# Nanobody variants against an AsnC/Lrp ligand-binding domain

The target is an AsnC/Lrp ligand-binding domain-containing transcription regulator from Candidatus Bathyarchaeota; the sequence may cover just one domain of the protein. The site combines a helical face, a neighboring strand and nearby loops. The binder is a 125-residue nanobody, numbered sequentially like the target.

Target sequence: MEQALILGKISHRVPKDIINKFRKIRGVSEANLIFGPYDFYATIQTETKERMGDIAFQIRSIEGVLDSLTCYVVSFSDIRPEATGSGIE

Starting design: QVQLVESGGGSVQAGGSLRLSCAASGTLSSFSAVGWFRQAPGKEREGVAALFWSSGSTYYADSVKGRFTVSLDNAKNTVYLQMNSLKPEDTALYYCAALGKEPLYPGVYRDKDYWGQGTQVTVSA

All structures and outcomes are computed rather than measured, with each effect taken from a comparison of predicted interface scores.

In the starting model, the binder's CDR2 and framework cover the target helix running from K49 to S61, while CDR3 follows the target strand from S68 to Y72. Each variant is made from, and compared with, the best design so far.

## 1. Y59->R and L99->V

The predicted effect of Y59->R with L99->V is strongly negative. Binder Y59, in CDR2, lies against target F57, Q58 and S61, and L99, in CDR3, also touches F57. The variant has no reliable pose, so its contacts are unknown. A charged arginine and a shorter valine may cover the target's phenyl ring less well.

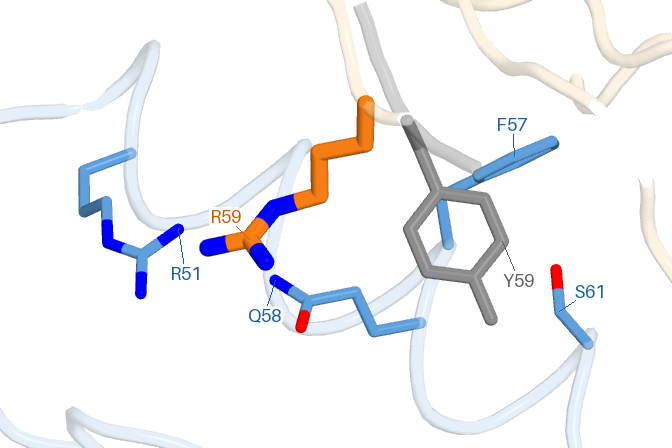
Y59->R near target R51, F57, Q58 and S61, with the old side chain gray, the new one orange and target residues blue. The close-ups each come from a single predicted structure, whose polar contacts are dashed; the text goes by what most predictions agree on, which may be fewer bonds.

## 2. Y59->L and Y109->E

Combining Y59->L with Y109->E is predicted to be highly deleterious. In CDR3, Y109 forms a backbone hydrogen bond with target T70 and rests against target Y72. No dependable complex emerges. Both replacements remove an aromatic ring from the interface, and either loss could be responsible.

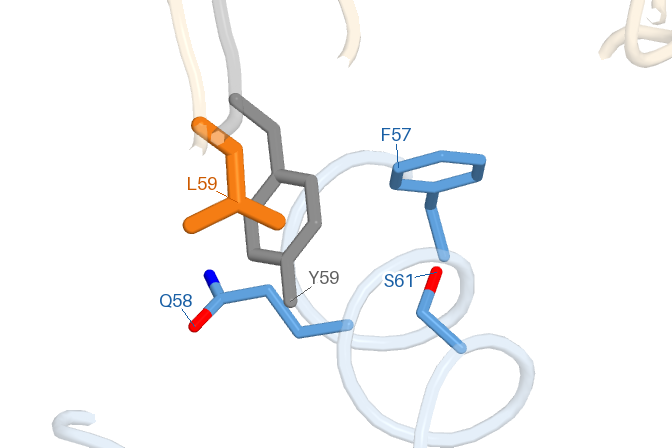
Y59->L with target F57, Q58 and S61.

## 3. L99->F and D111->S

The variant carrying L99->F and D111->S is inferior by the score. Binder D111, in CDR3, makes a salt bridge with target R60 and hydrogen bonds to target S68. Serine lacks its charge and reach, while phenylalanine adds bulk beside target F57. The pose is too uncertain to show which matters.

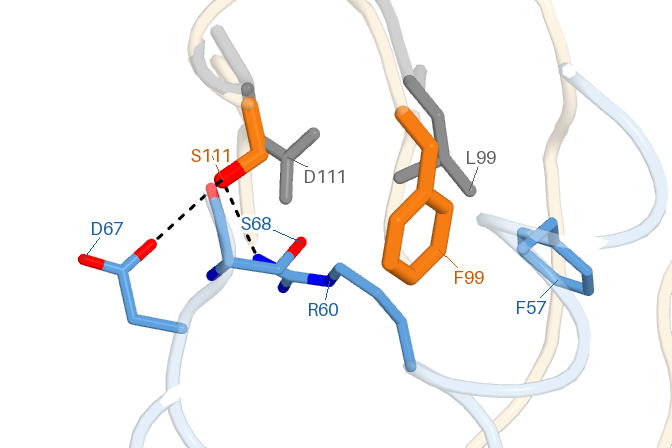
D111->S and L99->F with target F57, R60, D67 and S68.

## 4. A50->P and G107->A

A50->P together with G107->A has a large negative predicted effect. Binder A50, in CDR2, touches target F57, and G107, in CDR3, pairs its backbone with target Y72. Proline removes a backbone hydrogen-bond donor, and alanine restricts the angles open to glycine. Backbone strain is plausible, though there is no trustworthy pose to check.

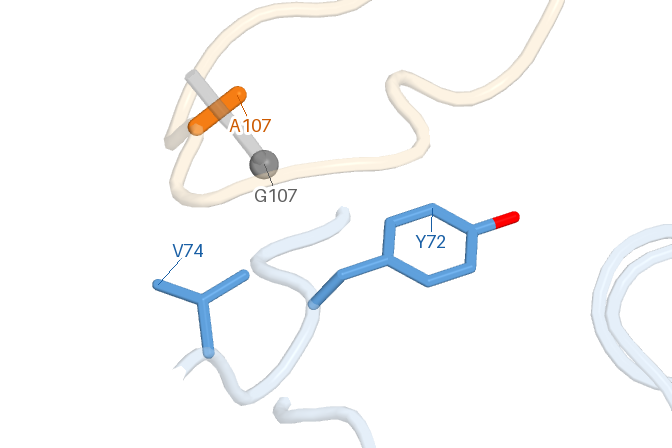
G107->A, overlaid on the earlier design's pose, with target Y72 and V74.

## 5. S55->E and Y109->L

With S55->E and Y109->L, the design is far inferior by the score, and its placement is uncertain. Binder S55, in CDR2, hydrogen bonds to target D54, so glutamate might bring two acids together. Leucine at 109 also gives up the ring that meets target Y72.

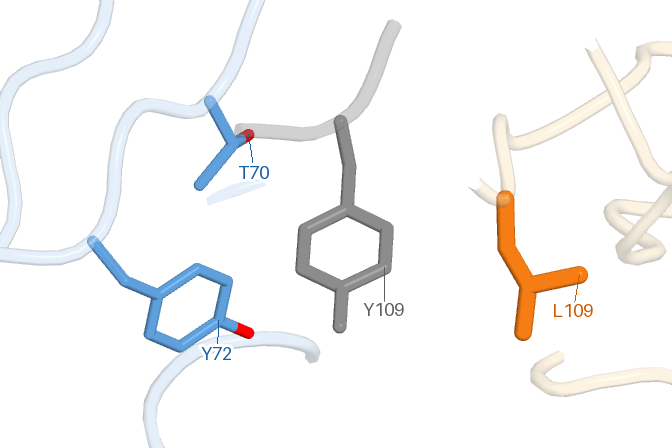
Y109->L, overlaid on the earlier design's pose, with target T70 and Y72.

## 6. Y59->R and L99->F

Y59->R paired with L99->F is predicted to be deleterious. Both original side chains touch target F57, and the variant has no reliable pose. It differs from variant 1 only at position 99 and loses less, hinting that phenylalanine is tolerated there better than valine.

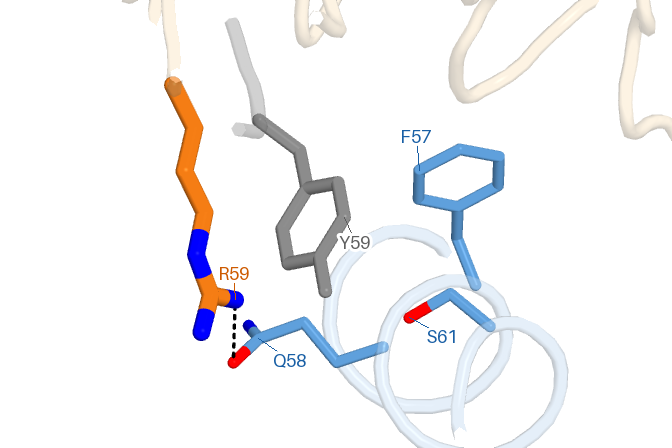
Y59->R with target F57, Q58 and S61.

## 7. F52->I and D113->F

The predicted effect of F52->I with D113->F is positive, and this becomes the best design so far. In CDR2, F52 touches target D54 and F57, whereas isoleucine keeps only D54. In CDR3, D113 trades its salt bridge with target R60 for a ring lying against both F57 and R60.

Binder A33 now reaches target F57, and binder R110 pairs with target D67, while binder D111 loses its R60 salt bridge. The new packing at 113 may outweigh the lost charge pairs, although neither replacement is isolated.

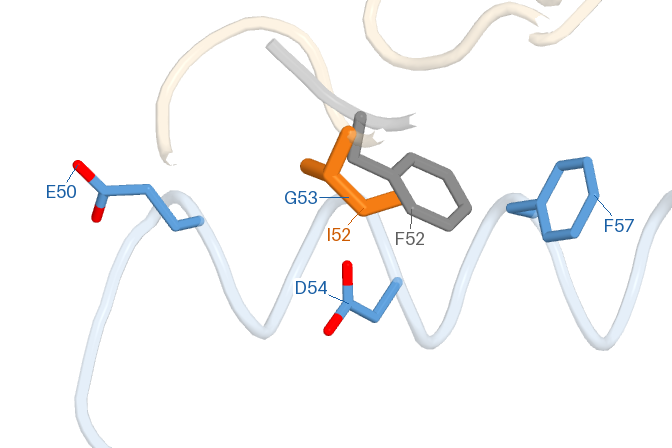
F52->I with target E50, G53, D54 and F57.

## 8. I52->F and D111->N

I52->F with D111->N is predicted to be strongly beneficial, making this the best design so far. Restored F52 regains target F57. N111 keeps the hydrogen bonds that D111 now makes to target S68 and T70, loses a backbone bond involving R60 and adds contact with A56.

With the salt bridge already gone, a neutral amide may suit this spot better than a charge, but the restored ring could equally explain the gain. The design now differs from the start by N111 and F113.

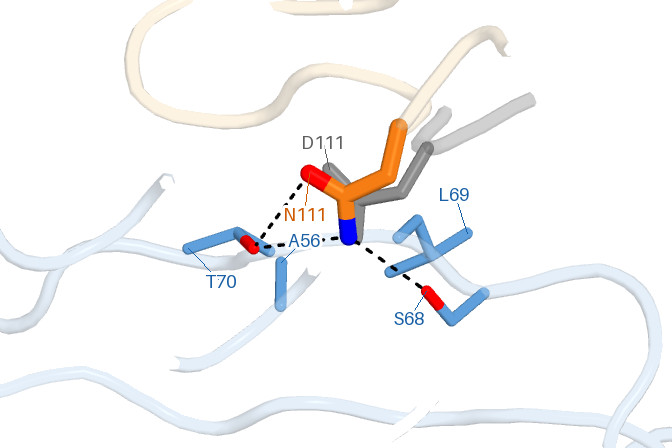
D111->N with target A56, S68, L69 and T70.

## 9. F52->I and L99->D

The pair F52->I and L99->D is much inferior by the score and yields no dependable pose. Binder L99 lies on target G53 and F57, a nonpolar surface that offers aspartate little in exchange for lost water. Isoleucine at 52 is compatible with a pose in variant 7, which makes the aspartate the likelier problem.

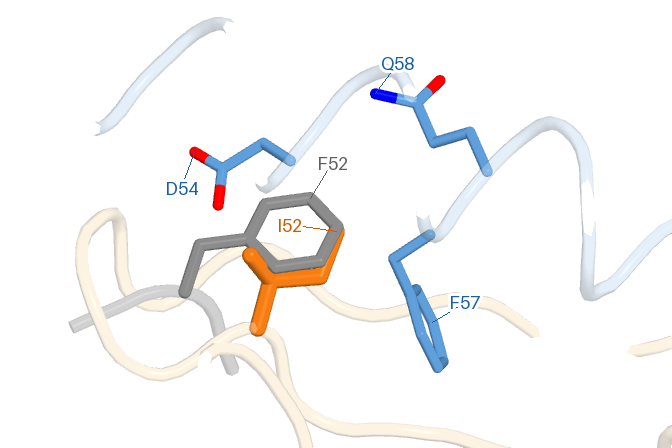
F52->I with target D54, F57 and Q58.

## 10. F52->T and F113->L

F52->T with F113->L has a strongly negative predicted effect. Threonine leaves target D54 and F57 and touches E50 instead. Leucine retains target F57 and R60 and adds S61, but binder F37 loses R60 and binder E44 loses its backbone bond involving target E63. Removing both rings may loosen the fit along the helix.

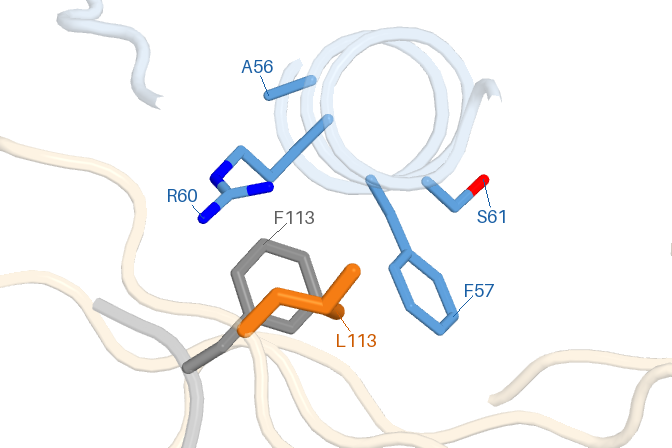
F113->L with target A56, F57, R60 and S61.

## 11. F52->L and Y109->R

Introducing F52->L and Y109->R is predicted to be highly deleterious. Leucine still touches target D54 and F57. Arginine preserves the backbone bond to target T70 but no longer lies against T70 or Y72, and some framework contacts disappear. The lost tyrosine packing is the more visible defect, though leucine may contribute.

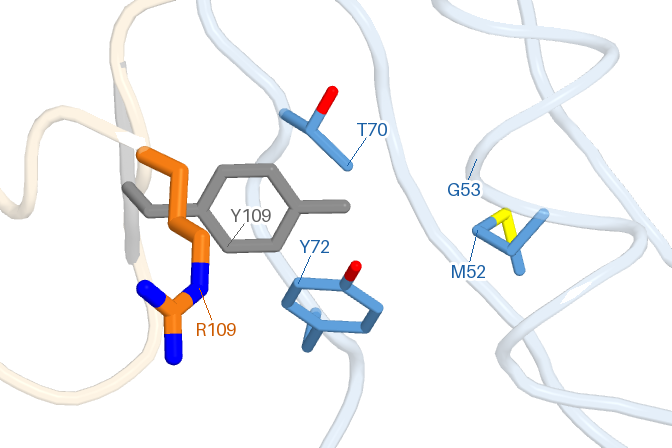
Y109->R with target M52, G53, T70 and Y72.

## 12. F52->R and S54->T

By the score, F52->R with S54->T is far inferior. Binder S54, in CDR2, touches target E50 and hydrogen bonds to its backbone. Threonine may crowd that contact, and arginine puts a charge where a ring meets target F57. Without a reliable pose, both explanations remain tentative.

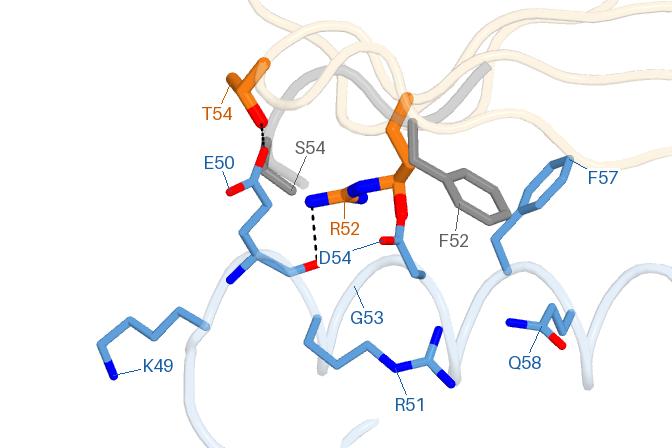
F52->R and S54->T with target K49, E50, R51, G53, D54, F57 and Q58.

## 13. G35->K and F52->Y

The predicted effect of G35->K plus F52->Y is large and negative. Binder G35, in CDR1, only grazes target F57, and lysine finds no stable partner. Y52 keeps target D54 but loses F57. The binder shifts, pulling its F37 off target R60 and S61, perhaps because the long lysine does not fit.

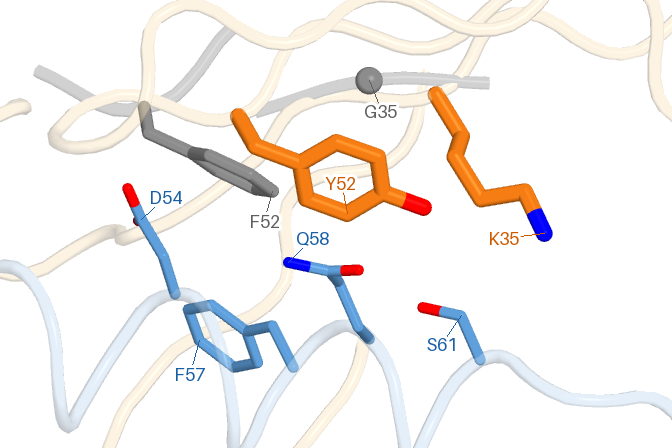
F52->Y and G35->K with target D54, F57, Q58 and S61.

## 14. S55->D and F113->Y

S55->D with F113->Y is predicted to be beneficial, and both replacements carry forward in the best design so far. Binder D55 gives up the serine's hydrogen bond to target D54 and forms a salt bridge with target R51, despite sitting near D54's like charge. Y113 keeps the contacts with target F57 and R60.

The salt bridge is the most visible gain, but the added tyrosine hydroxyl is not tested separately. The result also cautions against blaming negative charge alone for variant 5.

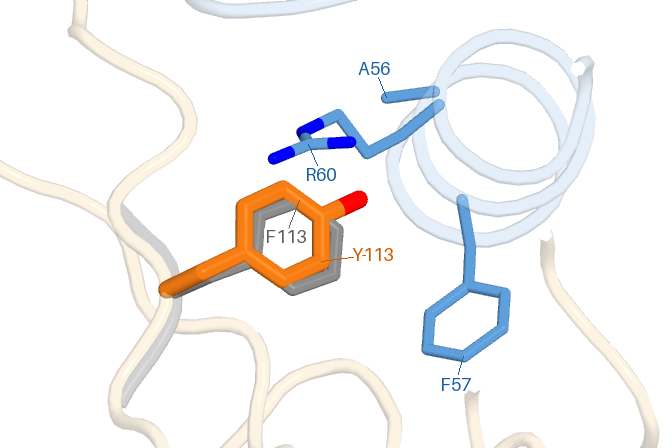
F113->Y with target A56, F57 and R60.

## 15. L99->I and Y109->F

The variant with L99->I and Y109->F is markedly inferior by the score. Isoleucine keeps target F57 but loses G53. Phenylalanine keeps target Y72 and the backbone bond to T70, but stops packing against T70. These small losses do not fully explain so large a drop; exact side-chain shape may matter.

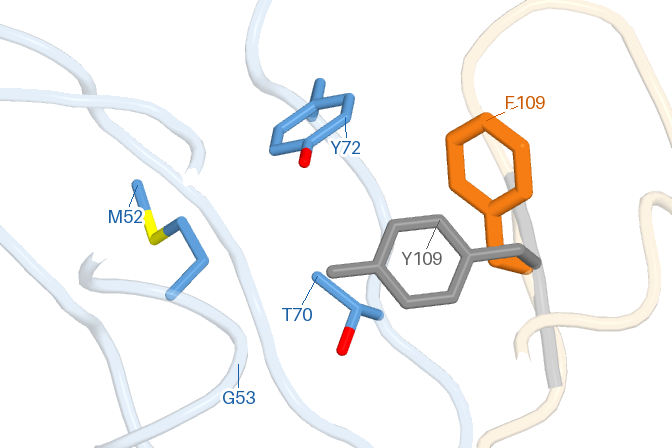
Y109->F with target M52, G53, T70 and Y72.

## 16. S54->L and Y109->R

S54->L combined with Y109->R is predicted to be strongly deleterious, with no settled pose. Binder S54 now touches target E50 and R51 and hydrogen bonds to target D54, a bond leucine's side chain cannot make. Arginine at 109 probably forfeits packing on the target strand, as in variant 11.

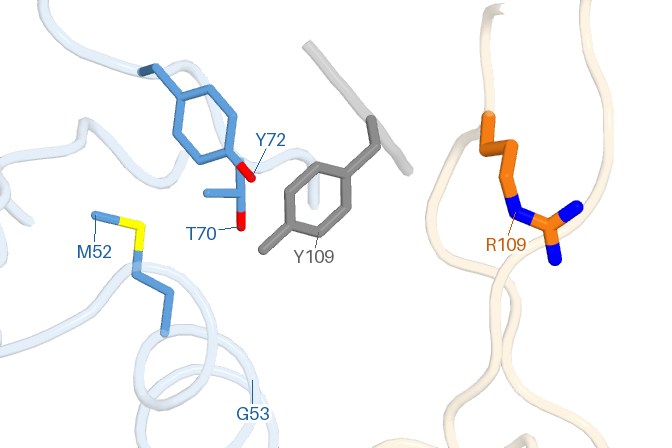
Y109->R, overlaid on the earlier design's pose, with target M52, G53, T70 and Y72.

## 17. F52->K and N111->I

For F52->K with N111->I, the predicted effect is strongly negative. Isoleucine has no polar side-chain group to continue N111's bonding with target S68 and T70, and lysine replaces the ring on target F57. The complex is too uncertain to separate these costs.

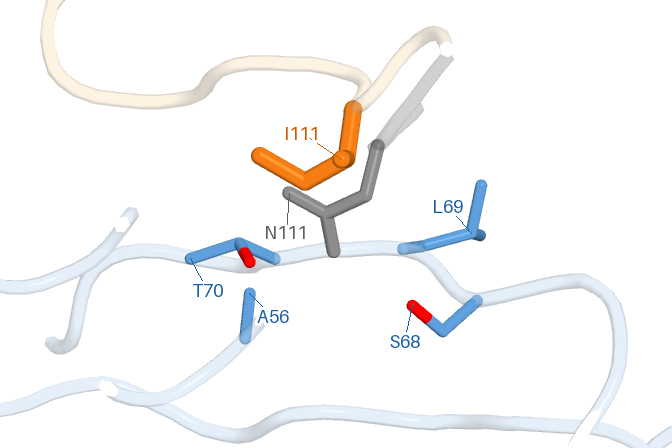
N111->I, overlaid on the earlier design's pose, with target A56, S68, L69 and T70.

## 18. Y59->Q and L99->K

Y59->Q and L99->K leave the design far inferior by the score, without a trustworthy pose. Glutamine offers less flat surface than Y59 to target Q58 and S61. Lysine brings a charge toward target G53 and F57; taken with variant 9, this suggests that neither sign of charge suits position 99.

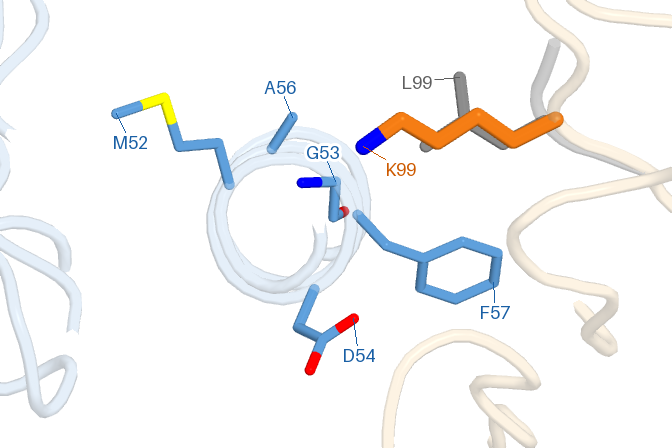
L99->K, overlaid on the earlier design's pose, with target M52, G53, D54, A56 and F57.

## 19. D55->S and Y113->D

Reverting D55->S and Y113->D is predicted to be highly deleterious. Serine regains its hydrogen bond to target D54 but loses the R51 salt bridge. D113 pairs with target R60 again but leaves F57, while binder A33 loses F57 and binder F37 loses R60 and S61. Only N111 now differs from the start, so that replacement alone cannot sustain the accumulated gain.

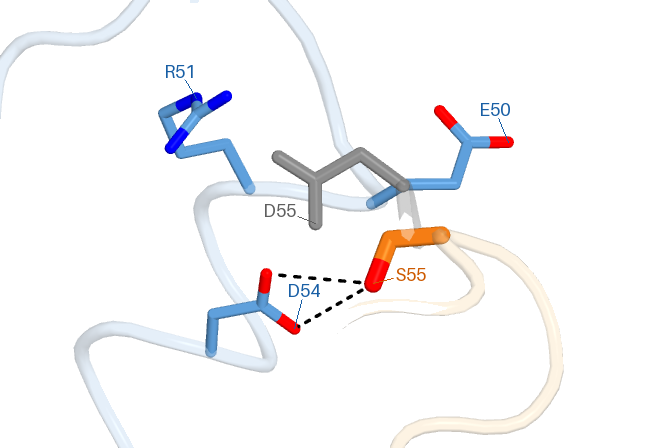
D55->S with target E50, R51 and D54.

## The final design

Variant 14 is the best overall, carrying S55->D, D111->N and D113->Y relative to the start. It is far superior to the starting design by the score, and its interface is predicted with confidence.

Final sequence: QVQLVESGGGSVQAGGSLRLSCAASGTLSSFSAVGWFRQAPGKEREGVAALFWSDGSTYYADSVKGRFTVSLDNAKNTVYLQMNSLKPEDTALYYCAALGKEPLYPGVYRNKYYWGQGTQVTVSA

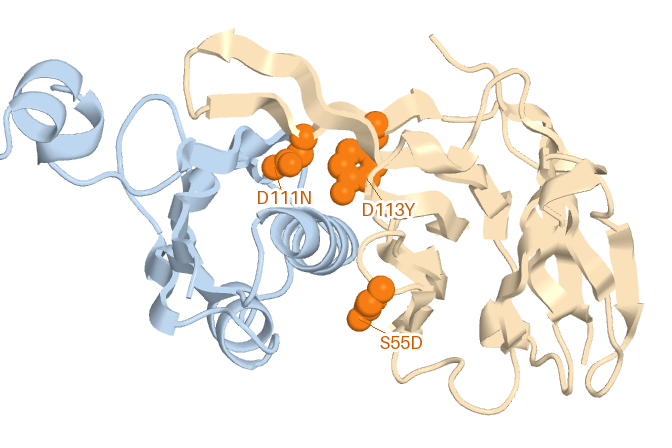
The whole final complex, with the target pale blue, the binder pale orange and side chains that differ from the start as orange spheres.

## What this target wants from a binder

The predictions favor a close, largely nonpolar cover over target F57, supplied by binder A33, F37, A50, F52, L99 and Y113. The best designs have phenylalanine at 52, leucine at 99 and an aromatic ring at 113. Target R60 appears better served by packing from binder F37, Y113 and W115 than by the original salt bridges.

Along the target strand, the models favor backbone pairing of binder G107, Y109 and N111 with target Y72, T70 and S68, respectively. Tyrosine at 109 adds packing, and asparagine at 111 offers neutral hydrogen bonding. Along the helix, they favor a small polar S54 near target D54, an aspartate at 55 facing target R51, and Y59 against target Q58 and S61. Framework residues 43 to 47 hold the edge around target S61 to G64.

The predictions argue against charges at binder positions 52 and 99, bulk at 35 or 54, backbone constraints at 50 or 107, and replacing either Y59 or Y109. Because every variant changes two residues, these preferences are inferences from paired replacements, and actual binding remains untested.